Nanobody variants against a Bacillota anti-sigma factor antagonist

The starting design is a 116-residue nanobody that lies across a helix, a strand and nearby loops of an anti-sigma factor antagonist from Bacillota. Every structure and binding outcome here comes from computation rather than experiment.

Target sequence: MKISTRYADGKLCIALQGELDHHSARQAMSGITEAIDGTLPRQVLLDMSKLSFMDSSGIAVILKADRRIKETGGRLFIDCPKSQPLKVLEAAGVDRVVDIICKREVTT

Starting design: QLQLVESGGGLVQAGGSLRLSCTASGSIYFMGWFRQGPGKEREFVAYISRVSGGIYYADSVKGRFTISRDNAKNTLYLQMNSLKSEDTAVYYCAAKSKSNRSYVVWGKGTRVTVSS

Structure prediction before any mutation:
């Protein structure tokens, strides 16, 4: 599991790569929380486009991040989850609490 | 009571360098640098991660600024090289104390003016 961050103009982009599961959830939660606390952003974009797998541990990570950014008055967005993570997010109802967006061009 | 004191600001010509210091008077959980330019909102500049030990910069300062710390002196540094007019701002140190990590303490700021 790899986390990378970029910051510009009040927006913190956190890119997740690999698998977000029981083995990686604690490290991911700590890393995401510290990035939010360290940059105090108005917006957080959680880029899930390179996340290949997610389980219920990942839901807890996302909800904790959402709670943390709301405490500072900001907003969390989920960007471009792959099919498997998206199914997990929707089954848990996360799409009703956190906006899920995708910039990927439509392939109809 | 946690207090932060910044120093090292001043007037410098574009392309020049300055080194800022921030000294904390108490137990620190987290420290970083922020700045506020004329007519702009306060923005993140740099911090050192306690989780990974990694160093992070805003995109606008990468390759030009270097953050470092001296734990014995409880001091955070910002080395600013290749300064540009857009770096003109009041620079703030921010920290969270170990006793209240939900509360950010700000320094009074130190002014940096970059002239062309």

Numbering is sequential along each chain and follows no antibody scheme. Binder F30, F34, F44, Y47, V104 and W106 cover the target's G38, T39 and L40, while binder F44, A58 and D59 line up along target Y7. Binder S49 hydrogen bonds to target E34, and binder E41, D59 and K96 form salt bridges with target R42, R6 and D37, respectively. Like charges meet where binder E43 nears target D9 and binder K96 nears target R68.

The first candidate changes S to N at position 49, and is predicted to bind far less tightly than the starting design. The serine hydrogen bonds to target E34, whereas the asparagine variant cannot be placed reliably on the target. The contacts do not explain so large a loss in this background.

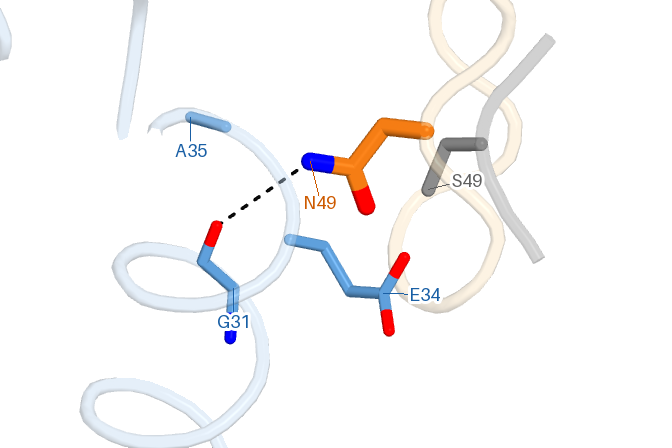
S to N at position 49 near target G31, E34 and A35, with the old side chain gray, the new one orange and target residues blue. In every panel, a dashed line is a polar contact in that particular model; the text goes by what most predictions agree on, which may be fewer bonds.

Predicted binding after Y to H at position 47 and R to T at position 50 is far weaker. Binder Y47 rests on target G38 and T39, and R50 has no lasting contact. The variant has no dependable pose. Lost tyrosine packing is a plausible cause, but the changes are not separated.

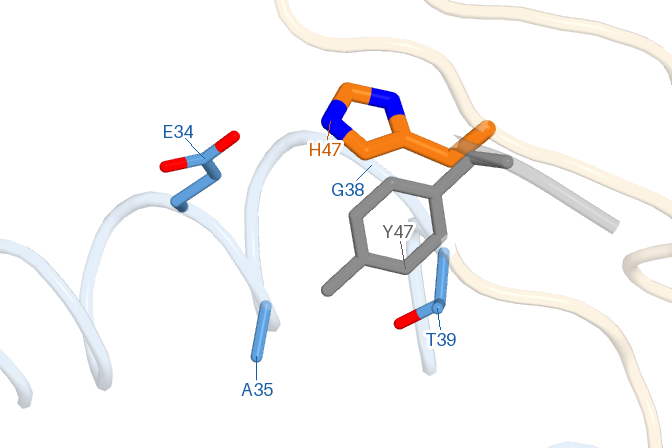
Y to H at position 47, with target E34, A35, G38 and T39.

The binder with F to I at position 30 is predicted to outbind the running best by a wide margin, and replaces it. Phenylalanine touches only target G38, while isoleucine also reaches E34 and D37. Binder Y29 gains packing and a hydrogen bond with target D37, and binder Y47 now meets target E34. A smaller aliphatic side chain probably lets this region settle closer to the helix.

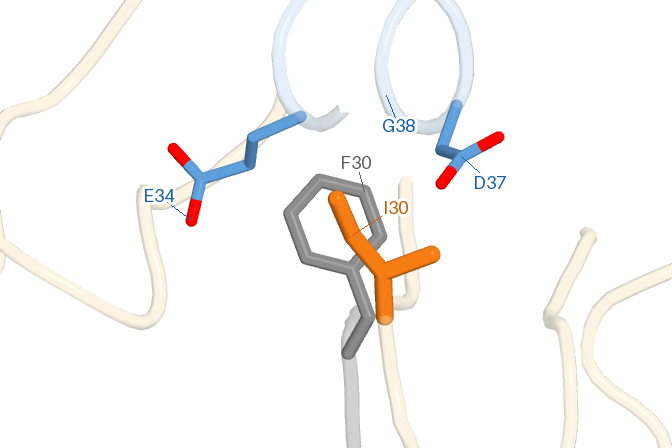
F to I at position 30, with target E34, D37 and G38.

With Y to R at position 29 and K to T at position 96, the modelled interaction loses much of its strength against the running best. Both original residues lie against target D37, Y29 with a hydrogen bond and K96 with a salt bridge. No reliable pose emerges, perhaps because these partners of D37 are replaced together.

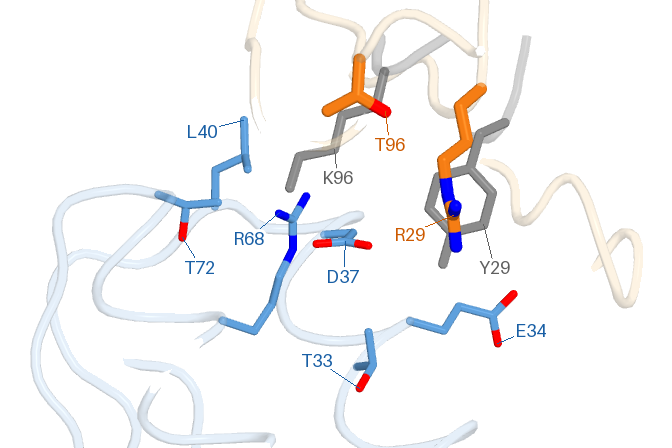
K to T at position 96 and Y to R at position 29, with target residues including E34, D37 and R68.

The candidate with Y to R at position 29 and S to D at position 49 is predicted to bind far less tightly than the running best. The old side chains hydrogen bond to target D37 and E34, respectively, and the variant's placement is uncertain. Aspartate may repel E34, though its share of the loss is unknown.

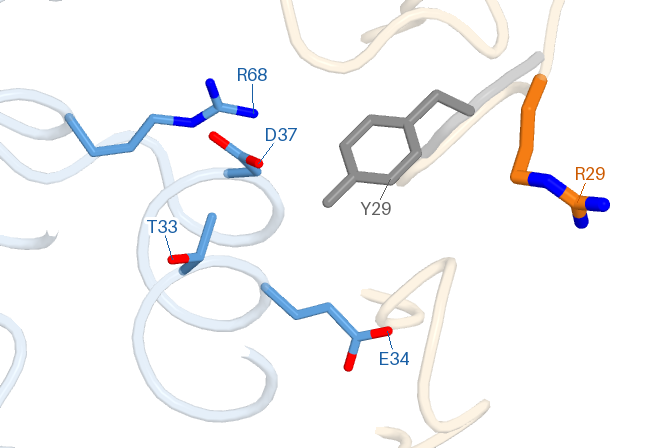
Y to R at position 29, laid onto the earlier design's pose, with target T33, E34, D37 and R68.

Computed binding after R to G at position 50 and R to K at position 101 is weaker. In the running best, R50 makes a backbone hydrogen bond to target E34 and R101 grazes target R68. Neither replacement keeps a steady contact, and new packing of binder S49 against target E34 apparently does not compensate.

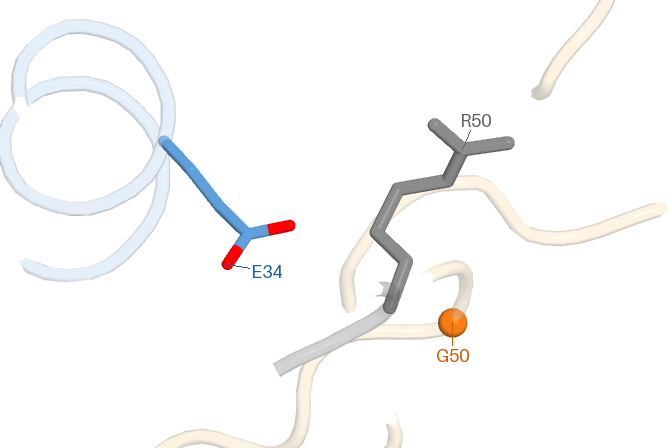
R to G at position 50, with target E34.

The binder with R to Y at position 50, K to R at position 96 and K to L at position 98 is expected to outbind the running best, and all these changes carry forward. R96 still lies against target D37, but hydrogen bonds to its backbone in place of the lysine's salt bridge. Y50 gives up the backbone bond to target E34, and neither it nor L98 holds a steady contact. Target E34 gains a hydrogen bond from binder S52 and packing from Y29, while losing packing from Y47. A backbone bond between binder R42 and target R42 also goes. No single change can be credited from this comparison.

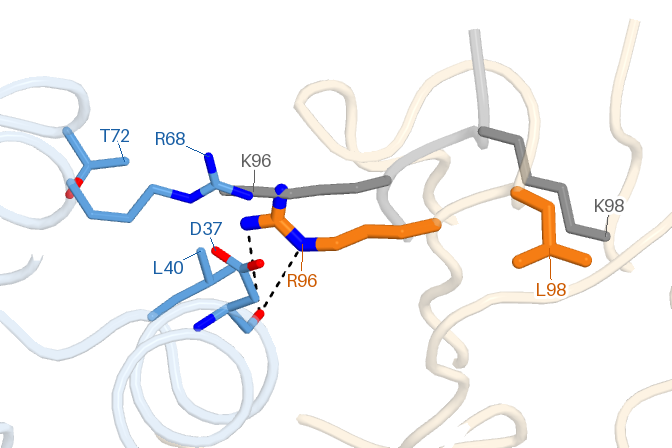
K to R at position 96 and K to L at position 98, with target D37, L40, R68 and T72.

With Y to R at position 29, R to K at position 96 and Y to K at position 103, the predicted interaction loses a great deal of strength. R29 gives up the tyrosine's hold on target E34 and D37 and sits near the like-charged target R68. K96 regains its salt bridge, and position 103 has no steady contact either way. Binder A58 and D59 lose their contacts with target Y7, suggesting that the disturbance spreads across the interface.

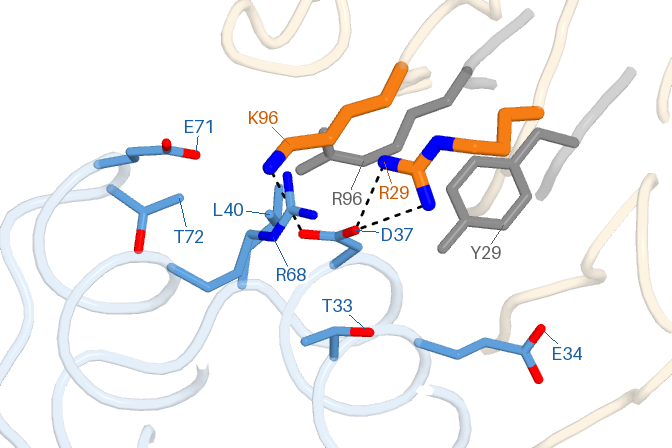
R to K at position 96 and Y to R at position 29, with target residues including E34, D37, L40 and R68.

The candidate with I to V at position 30, Y to Q at position 47 and S to T at position 49 is computed to bind far less tightly than the running best. The original residues together cover target E34, D37, G38 and T39, and the variant finds no convincing pose. Thinner packing on the helix is a possible reason.

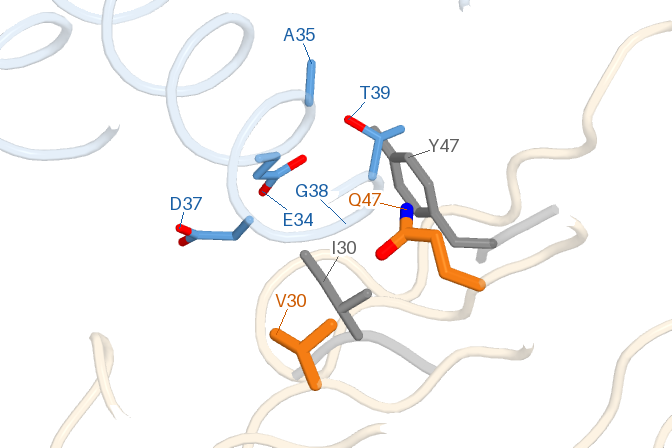
Y to Q at position 47 and I to V at position 30, with target E34, A35, D37, G38 and T39.

Predicted binding after R to E at position 96 is far weaker. Arginine lies against target D37 and bonds to its backbone, while the glutamate variant cannot be positioned with confidence. A negative charge beside that aspartate is probably repelled.

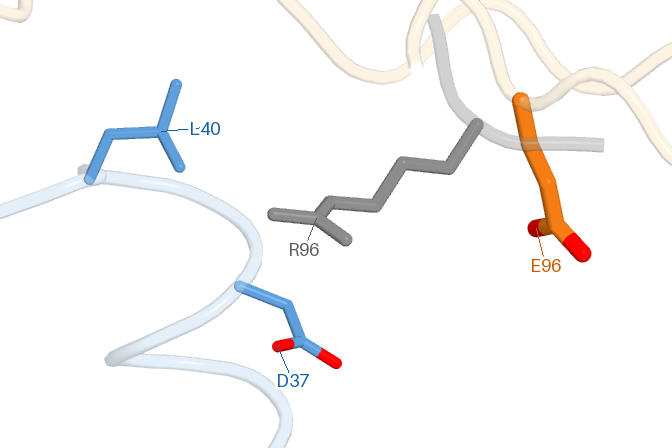
R to E at position 96, laid onto the earlier design's pose, with target D37 and L40.

The binder with I to L at position 30 and S to N at position 49 is predicted to outbind the running best, and takes its place. L30 keeps target E34 and D37 but leaves G38. N49 retains the hydrogen bond to E34 and adds packing, and binder Y47 gains both kinds of contact with E34. The backbone bond between binder R42 and target R42 returns, while binder Y29 loses its grip on the helix. Asparagine fares badly in the starting design, so its effect appears to depend on the surrounding residues.

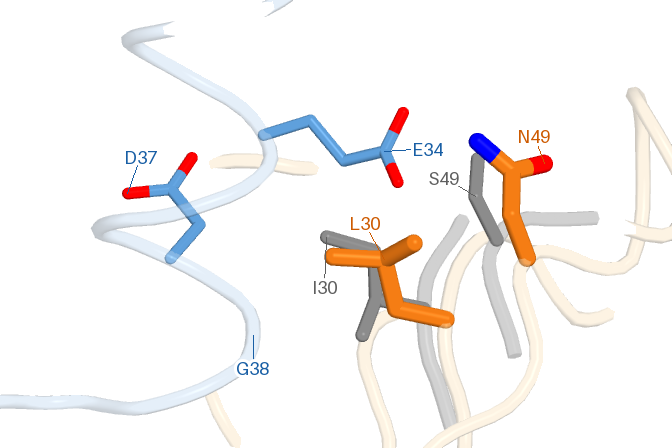
I to L at position 30 and S to N at position 49, with target E34, D37 and G38.

With Y to R at position 47, Y to K at position 56 and R to N at position 96, the modelled interaction loses much of its strength. Y47 covers target E34, G38 and T39, R96 holds target D37, and Y56 only brushes target T5 and E34. The variant has no trustworthy pose, plausibly because central helix contacts are removed together.

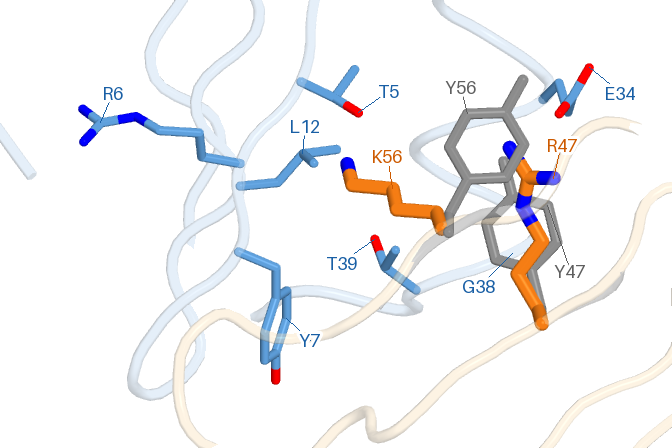
Y to R at position 47 and Y to K at position 56, laid onto the earlier design's pose, with target residues including T5, Y7, E34, G38 and T39.

The candidate with Y to R at position 29 alone is predicted to bind less tightly than the running best. Here the tyrosine only skims target E34. Arginine gains a salt bridge with target D37 but also approaches target R68, and that repulsion may outweigh the gain.

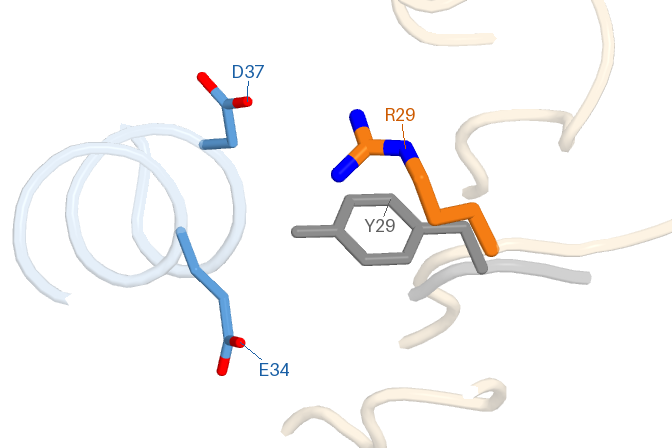
Y to R at position 29, with target E34 and D37.

Computed binding after N to D at position 49, R to K at position 96 and S to Y at position 102 is far weaker. N49 and R96 hydrogen bond to target E34 and D37, respectively, and S102 lightly touches target R68. The variant's pose is unresolved. An acid beside E34 is again a suspect, though it is not tested alone.

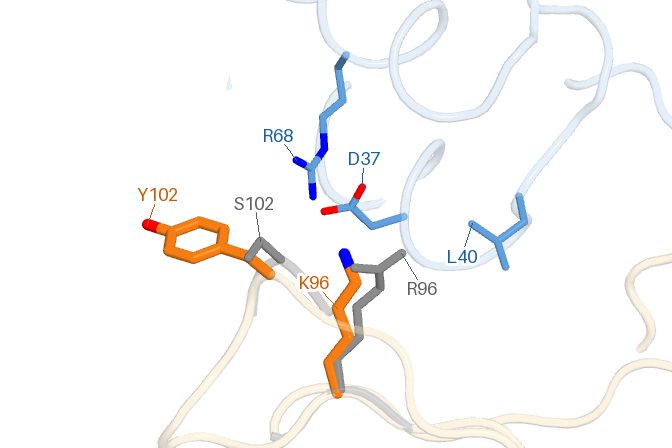
R to K at position 96 and S to Y at position 102, laid onto the earlier design's pose, with target D37, L40 and R68.

The binder with R to K at position 96 alone is expected to underperform the running best. Lysine keeps the packing against target D37 and forms a salt bridge, but loses the hydrogen bond to its backbone. Both side chains sit near target R68, so arginine's advantage may lie in its guanidinium group reaching that backbone.

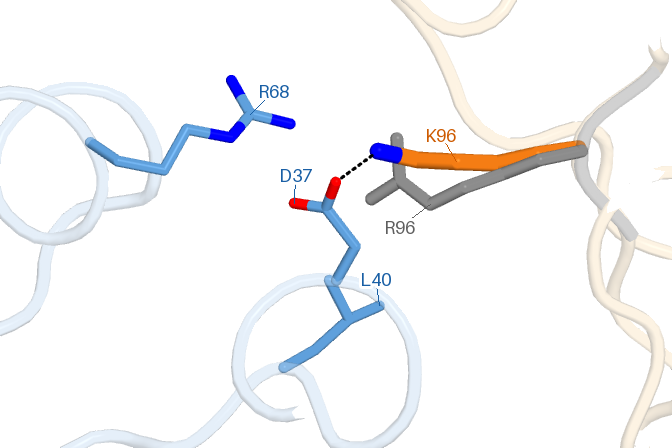
R to K at position 96, with target D37, L40 and R68.

With R to N at position 96, the predicted interaction loses strength against the running best. The shorter asparagine avoids the like charge of target R68 but scarcely reaches target D37. Added packing by binder F44 on target G38 and binder V104 on target L40 seems too little to offset this.

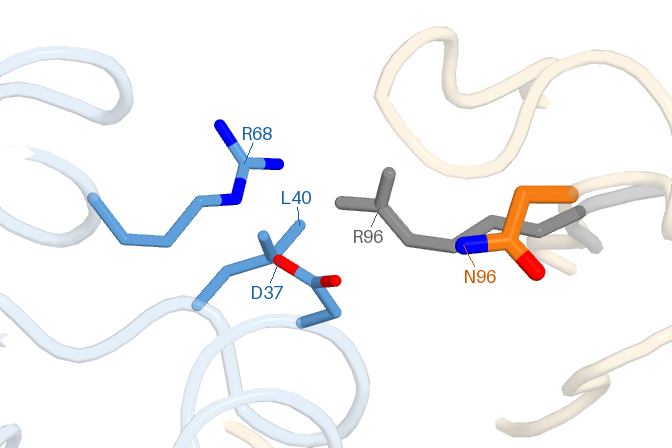
R to N at position 96, with target D37, L40 and R68.

The best design overall differs from the start by L30, N49, Y50, R96 and L98. It is predicted to bind far more tightly than the start, and its interface is modelled with confidence.

Final sequence: QLQLVESGGGLVQAGGSLRLSCTASGSIYLMGWFRQGPGKEREFVAYINYVSGGIYYADSVKGRFTISRDNAKNTLYLQMNSLKSEDTAVYYCAARSLSNRSYVVWGKGTRVTVSS

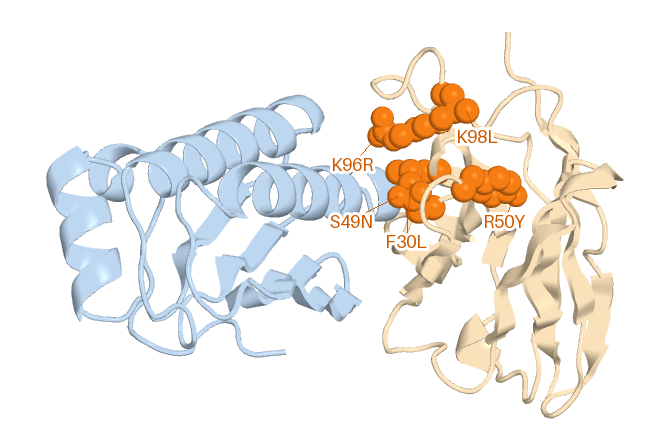
The whole final complex, with the target pale blue, the binder pale orange and side chains that differ from the start as orange spheres.

The predictions favor a binder that fits closely against the target helix from E34 to T39. They prefer an aliphatic side chain at binder position 30, either isoleucine or, alongside N49, leucine. Position 49 suits a neutral hydrogen bonding partner for target E34, serine or asparagine depending on context. Position 96 suits arginine, which reaches the backbone of target D37. Tyrosine is favored at position 47, although its replacements all come with other changes, and the separate value of Y50 and L98 is unknown. The rest of the interface is never varied: binder F34 and W106 cover target L40, binder F44, A58 and D59 hold target Y7, and binder E41 and R42 meet target R42.

The predictions disfavor phenylalanine at position 30, arginine at 29, and lysine, asparagine or especially glutamate at 96. Aspartate at 49 also looks unfavorable, on the evidence of combined changes. Around target D37, with target R68 close by, they favor packing and hydrogen bonding over simply adding a salt bridge.